Student: The target is a putative bacteriocin transport accessory protein from Facklamia.

Target sequence: MNVNDFNEAVQHFNRIDSQEAKQLIEAREGNLVFVGRETCPYCRLFVGKLAEAAVTADLTVNFLHSQDSQDLKGTQAFRDQYELKTVPSLVFSDQNRIATVSDSAMTVEEIIAFARS

Starting nanobody: QVQLVESGGGLVQAGGSLRLSCAASGRTIDKYDMGWFRQAPGKEREIVGAISYNAKAKYYADSVRGRVTISRDYAQNTVYLQMNSLKPEDTAVYYCAAKRSDGKYNLYREEDYSYWGQGTQVTVSS

This is the structural model for those sequences.
């Protein structure tokens, strides 16, 4: 999977910045945030599966670019707060939990299970 | 079969820190999701946090978010709960628990955990 495949997949996601990511997770409304970038090989392997999971389970994916030059400090603060040491990462929050995972090898089924309460 | 022994509990002043340890024996825990639970007097047992068998997924309960960190050491077959900024409300018996991972990262449900330690008391004084 190449950079163009990544860019095609994320066209279906809701692009956000770090302040929006913070607000979405703090809202506890079943929001899913994906952190990644096109220049990361593991992100390119993961993003297609994430996009398929989103279609299959009707998930909204909120995409935070890990290296947006206009938002580097805020993005790093978000990653530090949720212990996102590597990308790709997912953060999910609802009324019961905030959960994180950093595992590019997840299957579509595993992504869906992670995003359900 | 997996046996779990918690340690590191004790009396601490509010604002202090403790690190709880859960030593596992009988089997290596590299295939087990691990959780920390607590039960305060007169309350039902509740999850504090959990870590997947491969340490790639974590969960923290709302009441402790930002104040605790869960980690695991495969070589020592041990799971840790680092607790900071402790409050009197954190006073409880803390239990380590394990379940065989199904790979789906469903970490938060107490009923899925099959193996439990005996608990360690944490008391936070005001």
């Amino acid at each position: 999977m190449n950079v163009n495949d990544f860019n095609e997949a994320v066209q279906h996601f809701n692009r956000i910045d770090s302040q929006e990511a913070k607000q979405l997770i703090e809202a506890r409304e079943g929001n899913l945030v994906f952190v990644g970038r096109e220049t990361c090989p593991y992100c390119r392997l993961f993003v297609g599966k994430l996009a398929e999971a989103a279609v299959t389970a009707d998930l909204t994916v909120n995409f935070l670019h890990s290296q947006d030059s206009q938002d580097l400090k805020g993005t790093q603060a978000f990653r530090d707060q949720y212990e996102l040491k590597t990308v790709p990462s997912l953060v999910f929050s609802d009324q019961n939990r905030i959960a994180t995972v950093s595992d590019s090898a997840m299957t579509v089924e595993e992504i869906i299970a992670f995003a359900r309460s | 079969q997996v046996q779990l022994v918690e340690s590191g509990g004790g009396l601490v002043q509010a604002g202090g820190s403790l690190r709880l340890s859960c030593a596992a024996s009988g089997r290596t825990i590299d295939k087990y999701d691990m959780g920390w639970f607590r039960q305060a007097p007169g309350k039902e047992r509740e999850i504090v946090g959990a870590i997947s068998y491969n340490a790639k997924a974590k969960y923290y309960a709302d009441s402790v978010r930002g104040r605790v960190t869960i980690s695991r050491d495969y070589a020592q077959n041990t799971v840790y709960l680092q607790m900071n900024s402790l409050k009197p409300e954190d006073t409880a018996v803390y239990y380590c628990a394990a379940k065989r991972s199904d790979g789906k990262y469903n970490l938060y449900r107490e009923e899925d955990y099959s193996y439990w330690g005996q608990g360690t008391q944490v008391t936070v004084s005001s």

Every structure, and every verdict on whether a change helps binding, is computed rather than measured.

The first trial is Y59D, in the binder's CDR2. Y59 rests against target R97 and hydrogen-bonds to the backbone of target N96. What happens?

Tutor: The design ranks far better and becomes the current lead. D59 touches target R97 and A99, forming a salt bridge with R97. Binder Y60 and D62 gain backbone hydrogen bonds to target I98 and N96, respectively. A shorter side chain probably lets the two backbones settle together.

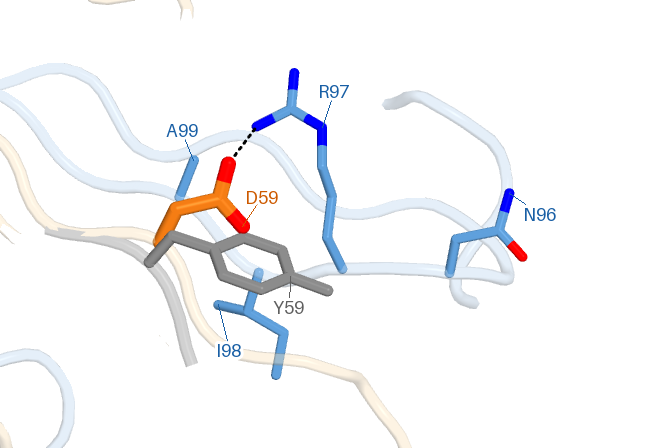
Y59D, with the old side chain gray, the new one orange, and target N96, R97, I98 and A99 blue. Dashes in these pictures mark polar contacts in a single prediction; only those that persist from model to model count as bonds in the text.

Student: What about K56L? This CDR2 lysine contacts target S102 and D103, with a backbone hydrogen bond to the first and a salt bridge to the second.

Tutor: It ranks about the same, so the current lead keeps K56. Leucine preserves the backbone bond and still touches target D103, suggesting that the salt bridge is dispensable.

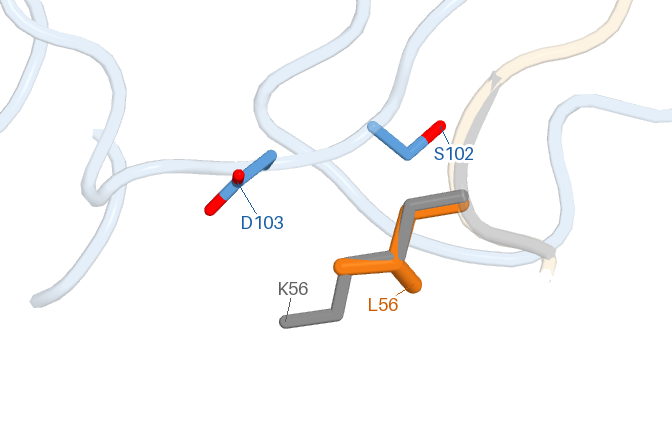
K56L beside target S102 and D103.

Student: In CDR3, Y108 lies against target R97 and S117 and hydrogen-bonds to the latter's backbone. How does Y108V fare?

Tutor: It ranks far worse than the current lead. Valine reaches only target R97, and binder D62 stops packing against target N96. A short, branched side chain seems unable to match tyrosine's reach.

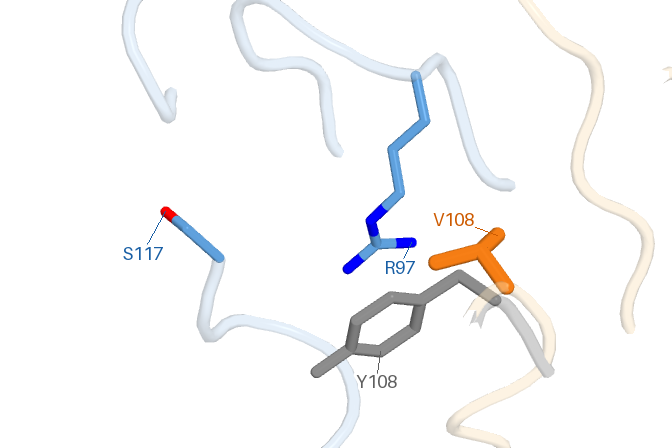
Y108V with target R97 and S117.

Student: Y105F removes a hydroxyl from CDR3. The tyrosine touches target V101, D103 and M106, and hydrogen-bonds to D103.

Tutor: That replacement ranks far worse. The ring keeps target V101 but trades its other partners for target E110 and F114, while binder D62 loses its backbone bond to target N96. The hydroxyl's bond probably holds the ring in position.

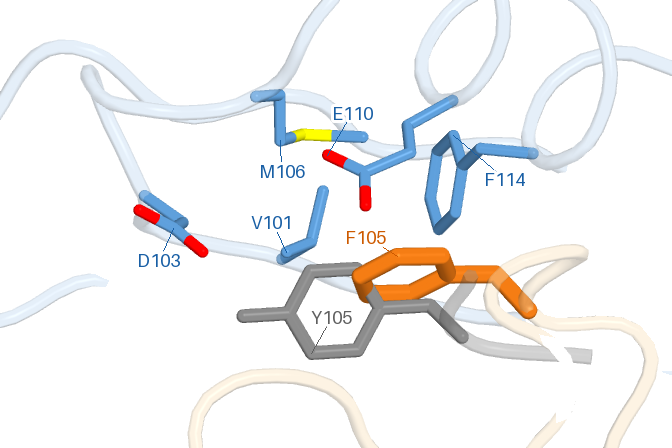
Y105F among target V101, D103, M106, E110 and F114.

Student: And K58Y, in CDR2? K58 makes a salt bridge with target E83 and a backbone hydrogen bond with target T100.

Tutor: Against the current lead, it ranks worse. The backbone bond survives, so the missing charge pair with target E83 is the likely cost.

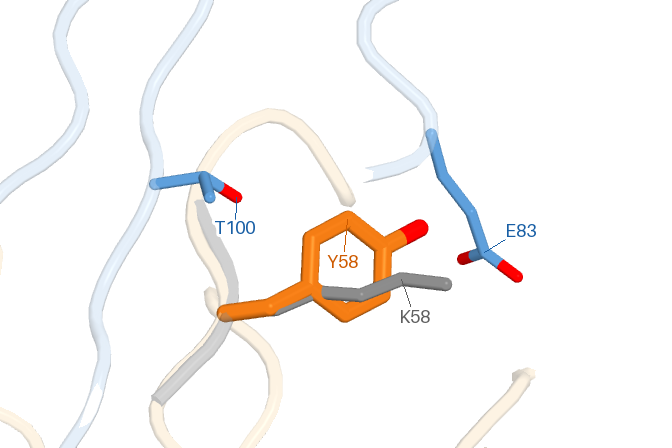
K58Y near target E83 and T100.

Student: Y108P puts proline in place of the binder tyrosine that meets target R97 and S117. Where does that rank?

Tutor: Worse. Proline makes no lasting contact with the target. Although binder Y60 and R65 pick up contacts elsewhere, binder D59 loses its salt bridge to target R97, and Y60 its backbone bond to target I98. Removing the ring may unsettle the neighboring stretch of interface.

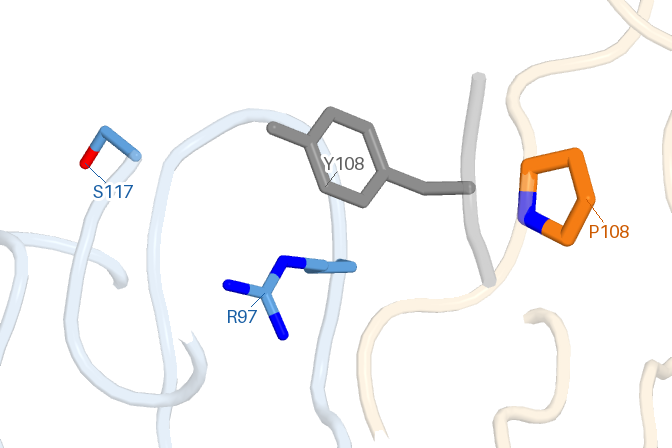
Y108P alongside target R97 and S117.

Student: K56E reverses the charge of the binder lysine that contacts target S102 and D103. What follows?

Tutor: The design ranks far worse, and no reliable arrangement of the complex emerges. Since leucine is tolerated here, repulsion between glutamate and target D103 is a likelier cause than the lost salt bridge.

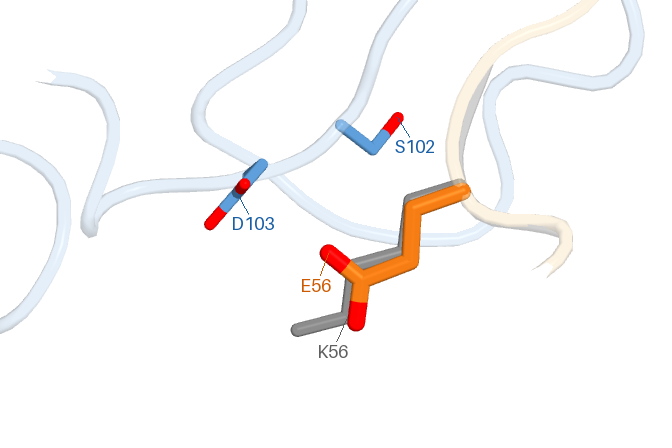
K56E with target S102 and D103.

Student: How about Y108H, which offers target R97 and S117 a different ring from the binder's tyrosine?

Tutor: Histidine ranks worse. It touches both residues but lacks the hydrogen bond to target S117, and binder D62 loses its backbone bond to target N96. The smaller ring may reproduce only part of tyrosine's fit.

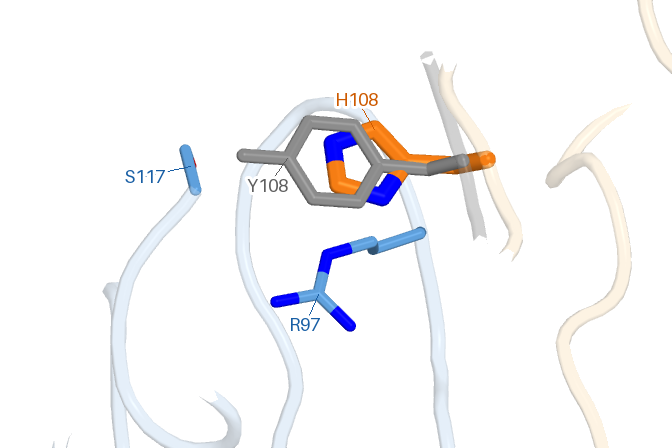
Y108H next to target R97 and S117.

Student: Binder N106, in CDR3, only grazes target A113. What does N106D do?

Tutor: It ranks far worse, with no dependable placement on the target. So faint a contact doesn't explain this. Possibly the added negative charge is unwelcome near the target helix bearing E109 and E110.

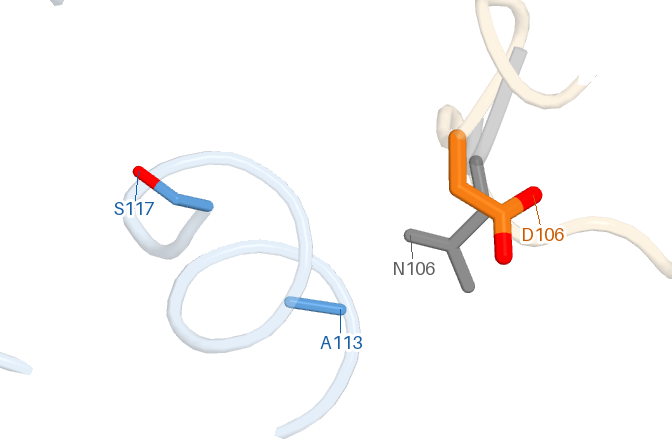
N106D with target A113 and S117.

Student: Next is A57L, at a CDR2 alanine that sits against target V101.

Tutor: This ranks far worse, and the complex cannot be modelled with confidence. Both neighboring binder residues bond to the target's backbone, so there is probably too little room for leucine.

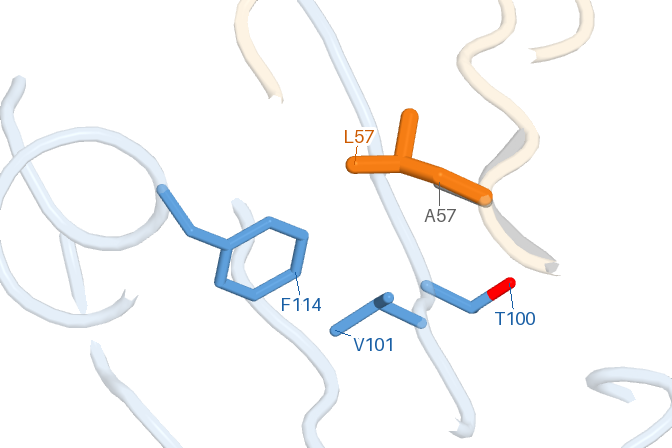
A57L amid target T100, V101 and F114.

Student: Y108M swaps the binder's ring against target R97 and S117 for a flexible chain. How does it compare?

Tutor: Methionine ranks far worse and yields no trustworthy structure to inspect. Taken together, the replacements here suggest that tyrosine's shape and hydroxyl both matter, though the contacts don't explain why proline costs less than valine or methionine.

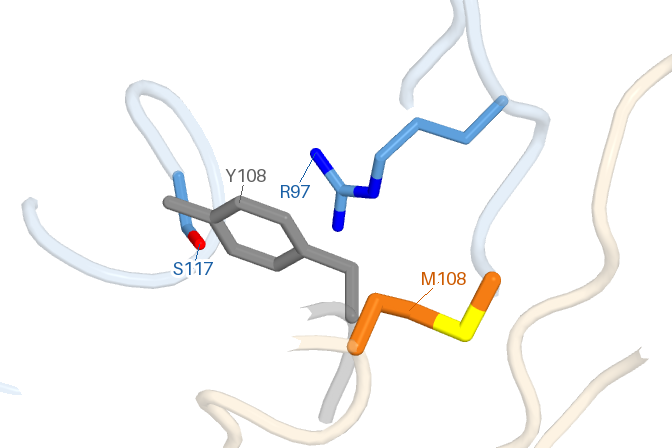
Y108M beside target R97 and S117.

Student: And Y105H? The binder's tyrosine lies on target V101, D103 and M106, with that hydrogen bond to D103.

Tutor: The result ranks worse. Histidine keeps the bond and touches target V101 and M106, but no longer packs against D103. The setback is milder than with phenylalanine, which fits a site that values both the hydrogen bond and a full-sized ring.

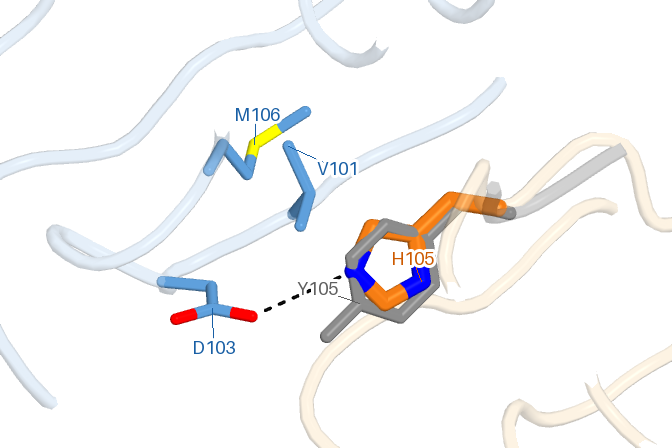
Y105H with target V101, D103 and M106.

Student: D59K changes the binder aspartate that touches target A99 and pairs with target R97. What is the verdict?

Tutor: It ranks far worse, leaving the binder's position uncertain. Lysine is long and positive, so it may both crowd the site and repel target R97.

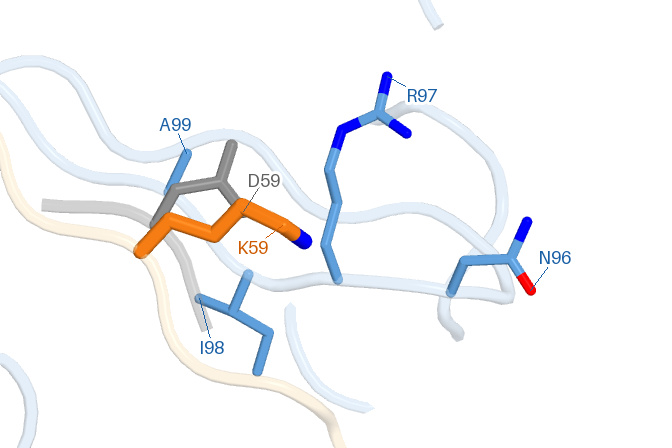
D59K along target N96, R97, I98 and A99.

Student: D59V gives the same binder position a nonpolar side chain in place of that salt bridge to target R97.

Tutor: Valine ranks better, and this design becomes the current lead. It still contacts target R97 and A99, so the salt bridge is not required. Compactness seems to be what aspartate and valine share, and valine's preference for an extended backbone may add to the fit.

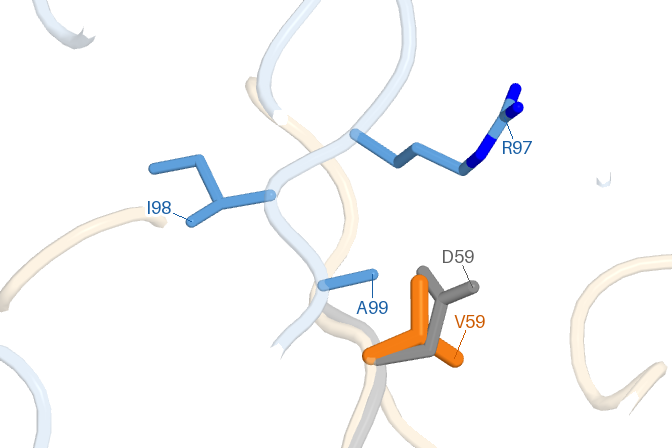
D59V beside target R97, I98 and A99.

Student: With V59 in place, what about K104Y? This CDR3 lysine forms a salt bridge with target E109.

Tutor: It ranks better, so Y104 joins V59 in the current lead. Tyrosine gives up the salt bridge and lies against target E110. A broad ring on this helix may be worth more than a flexible charge pair.

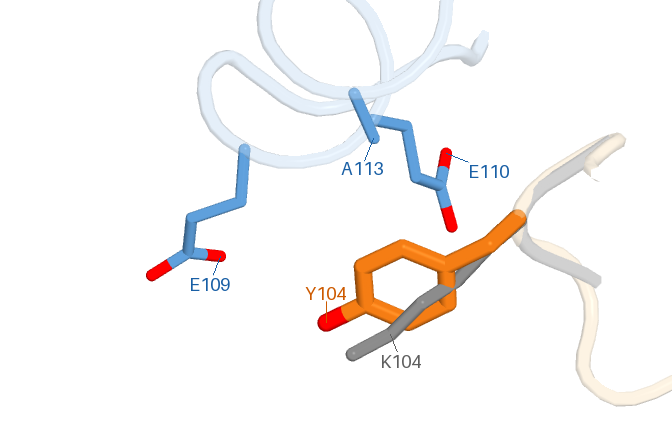
K104Y near target E109, E110 and A113.

Student: Next door in CDR3, G103 just brushes target E110. How does G103R do?

Tutor: It ranks worse than the current lead. Arginine also only skims target E110, with no salt bridge. Binder Y104 gains contact with target A113, while binder Y60 stops packing against target I98. The contacts give no clear cause, but the loop may need glycine's flexibility.

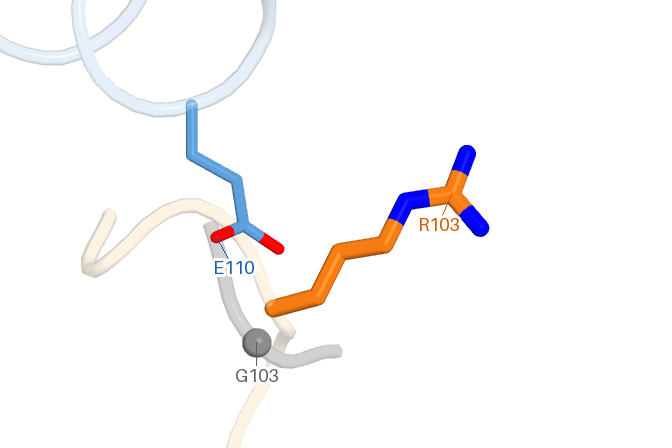
G103R with target E110.

Student: Which design is best overall?

Tutor: The one carrying Y59V and K104Y relative to the start. It ranks far better than the starting nanobody, and its interface is predicted with confidence.

Final sequence: QVQLVESGGGLVQAGGSLRLSCAASGRTIDKYDMGWFRQAPGKEREIVGAISYNAKAKVYADSVRGRVTISRDYAQNTVYLQMNSLKPEDTAVYYCAAKRSDGYYNLYREEDYSYWGQGTQVTVSS

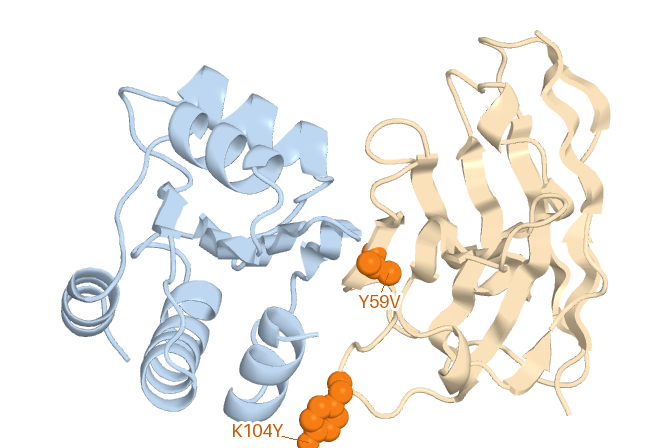
The whole final complex, with the target pale blue, the binder pale orange, and the changed side chains V59 and Y104 as orange spheres.

Student: So what does this target want from a binder?

Tutor: The predictions favor backbone pairing along the target from N96 to S102, supplied by binder K56, K58, Y60 and D62. Within that stretch, they prefer a tiny alanine at 57, a lysine at 58 to meet target E83, and a compact residue at 59, with valine the best tried. Position 56 accepts lysine or leucine. The binder's framework residues Y60, D62 and R65 also make contacts, but no trial replaces them.

In CDR3, the predictions favor glycine at 103 and tyrosines at 104, 105 and 108. Y104 rests on target E110, Y105 covers target V101 and M106 while bonding to target D103, and Y108 leans on target R97.

On the binder, they disfavor negative charge at 56 or 106, bulk at 57, a long or bulky residue at 59, tyrosine at 58, arginine at 103, and every replacement tried for Y105 or Y108.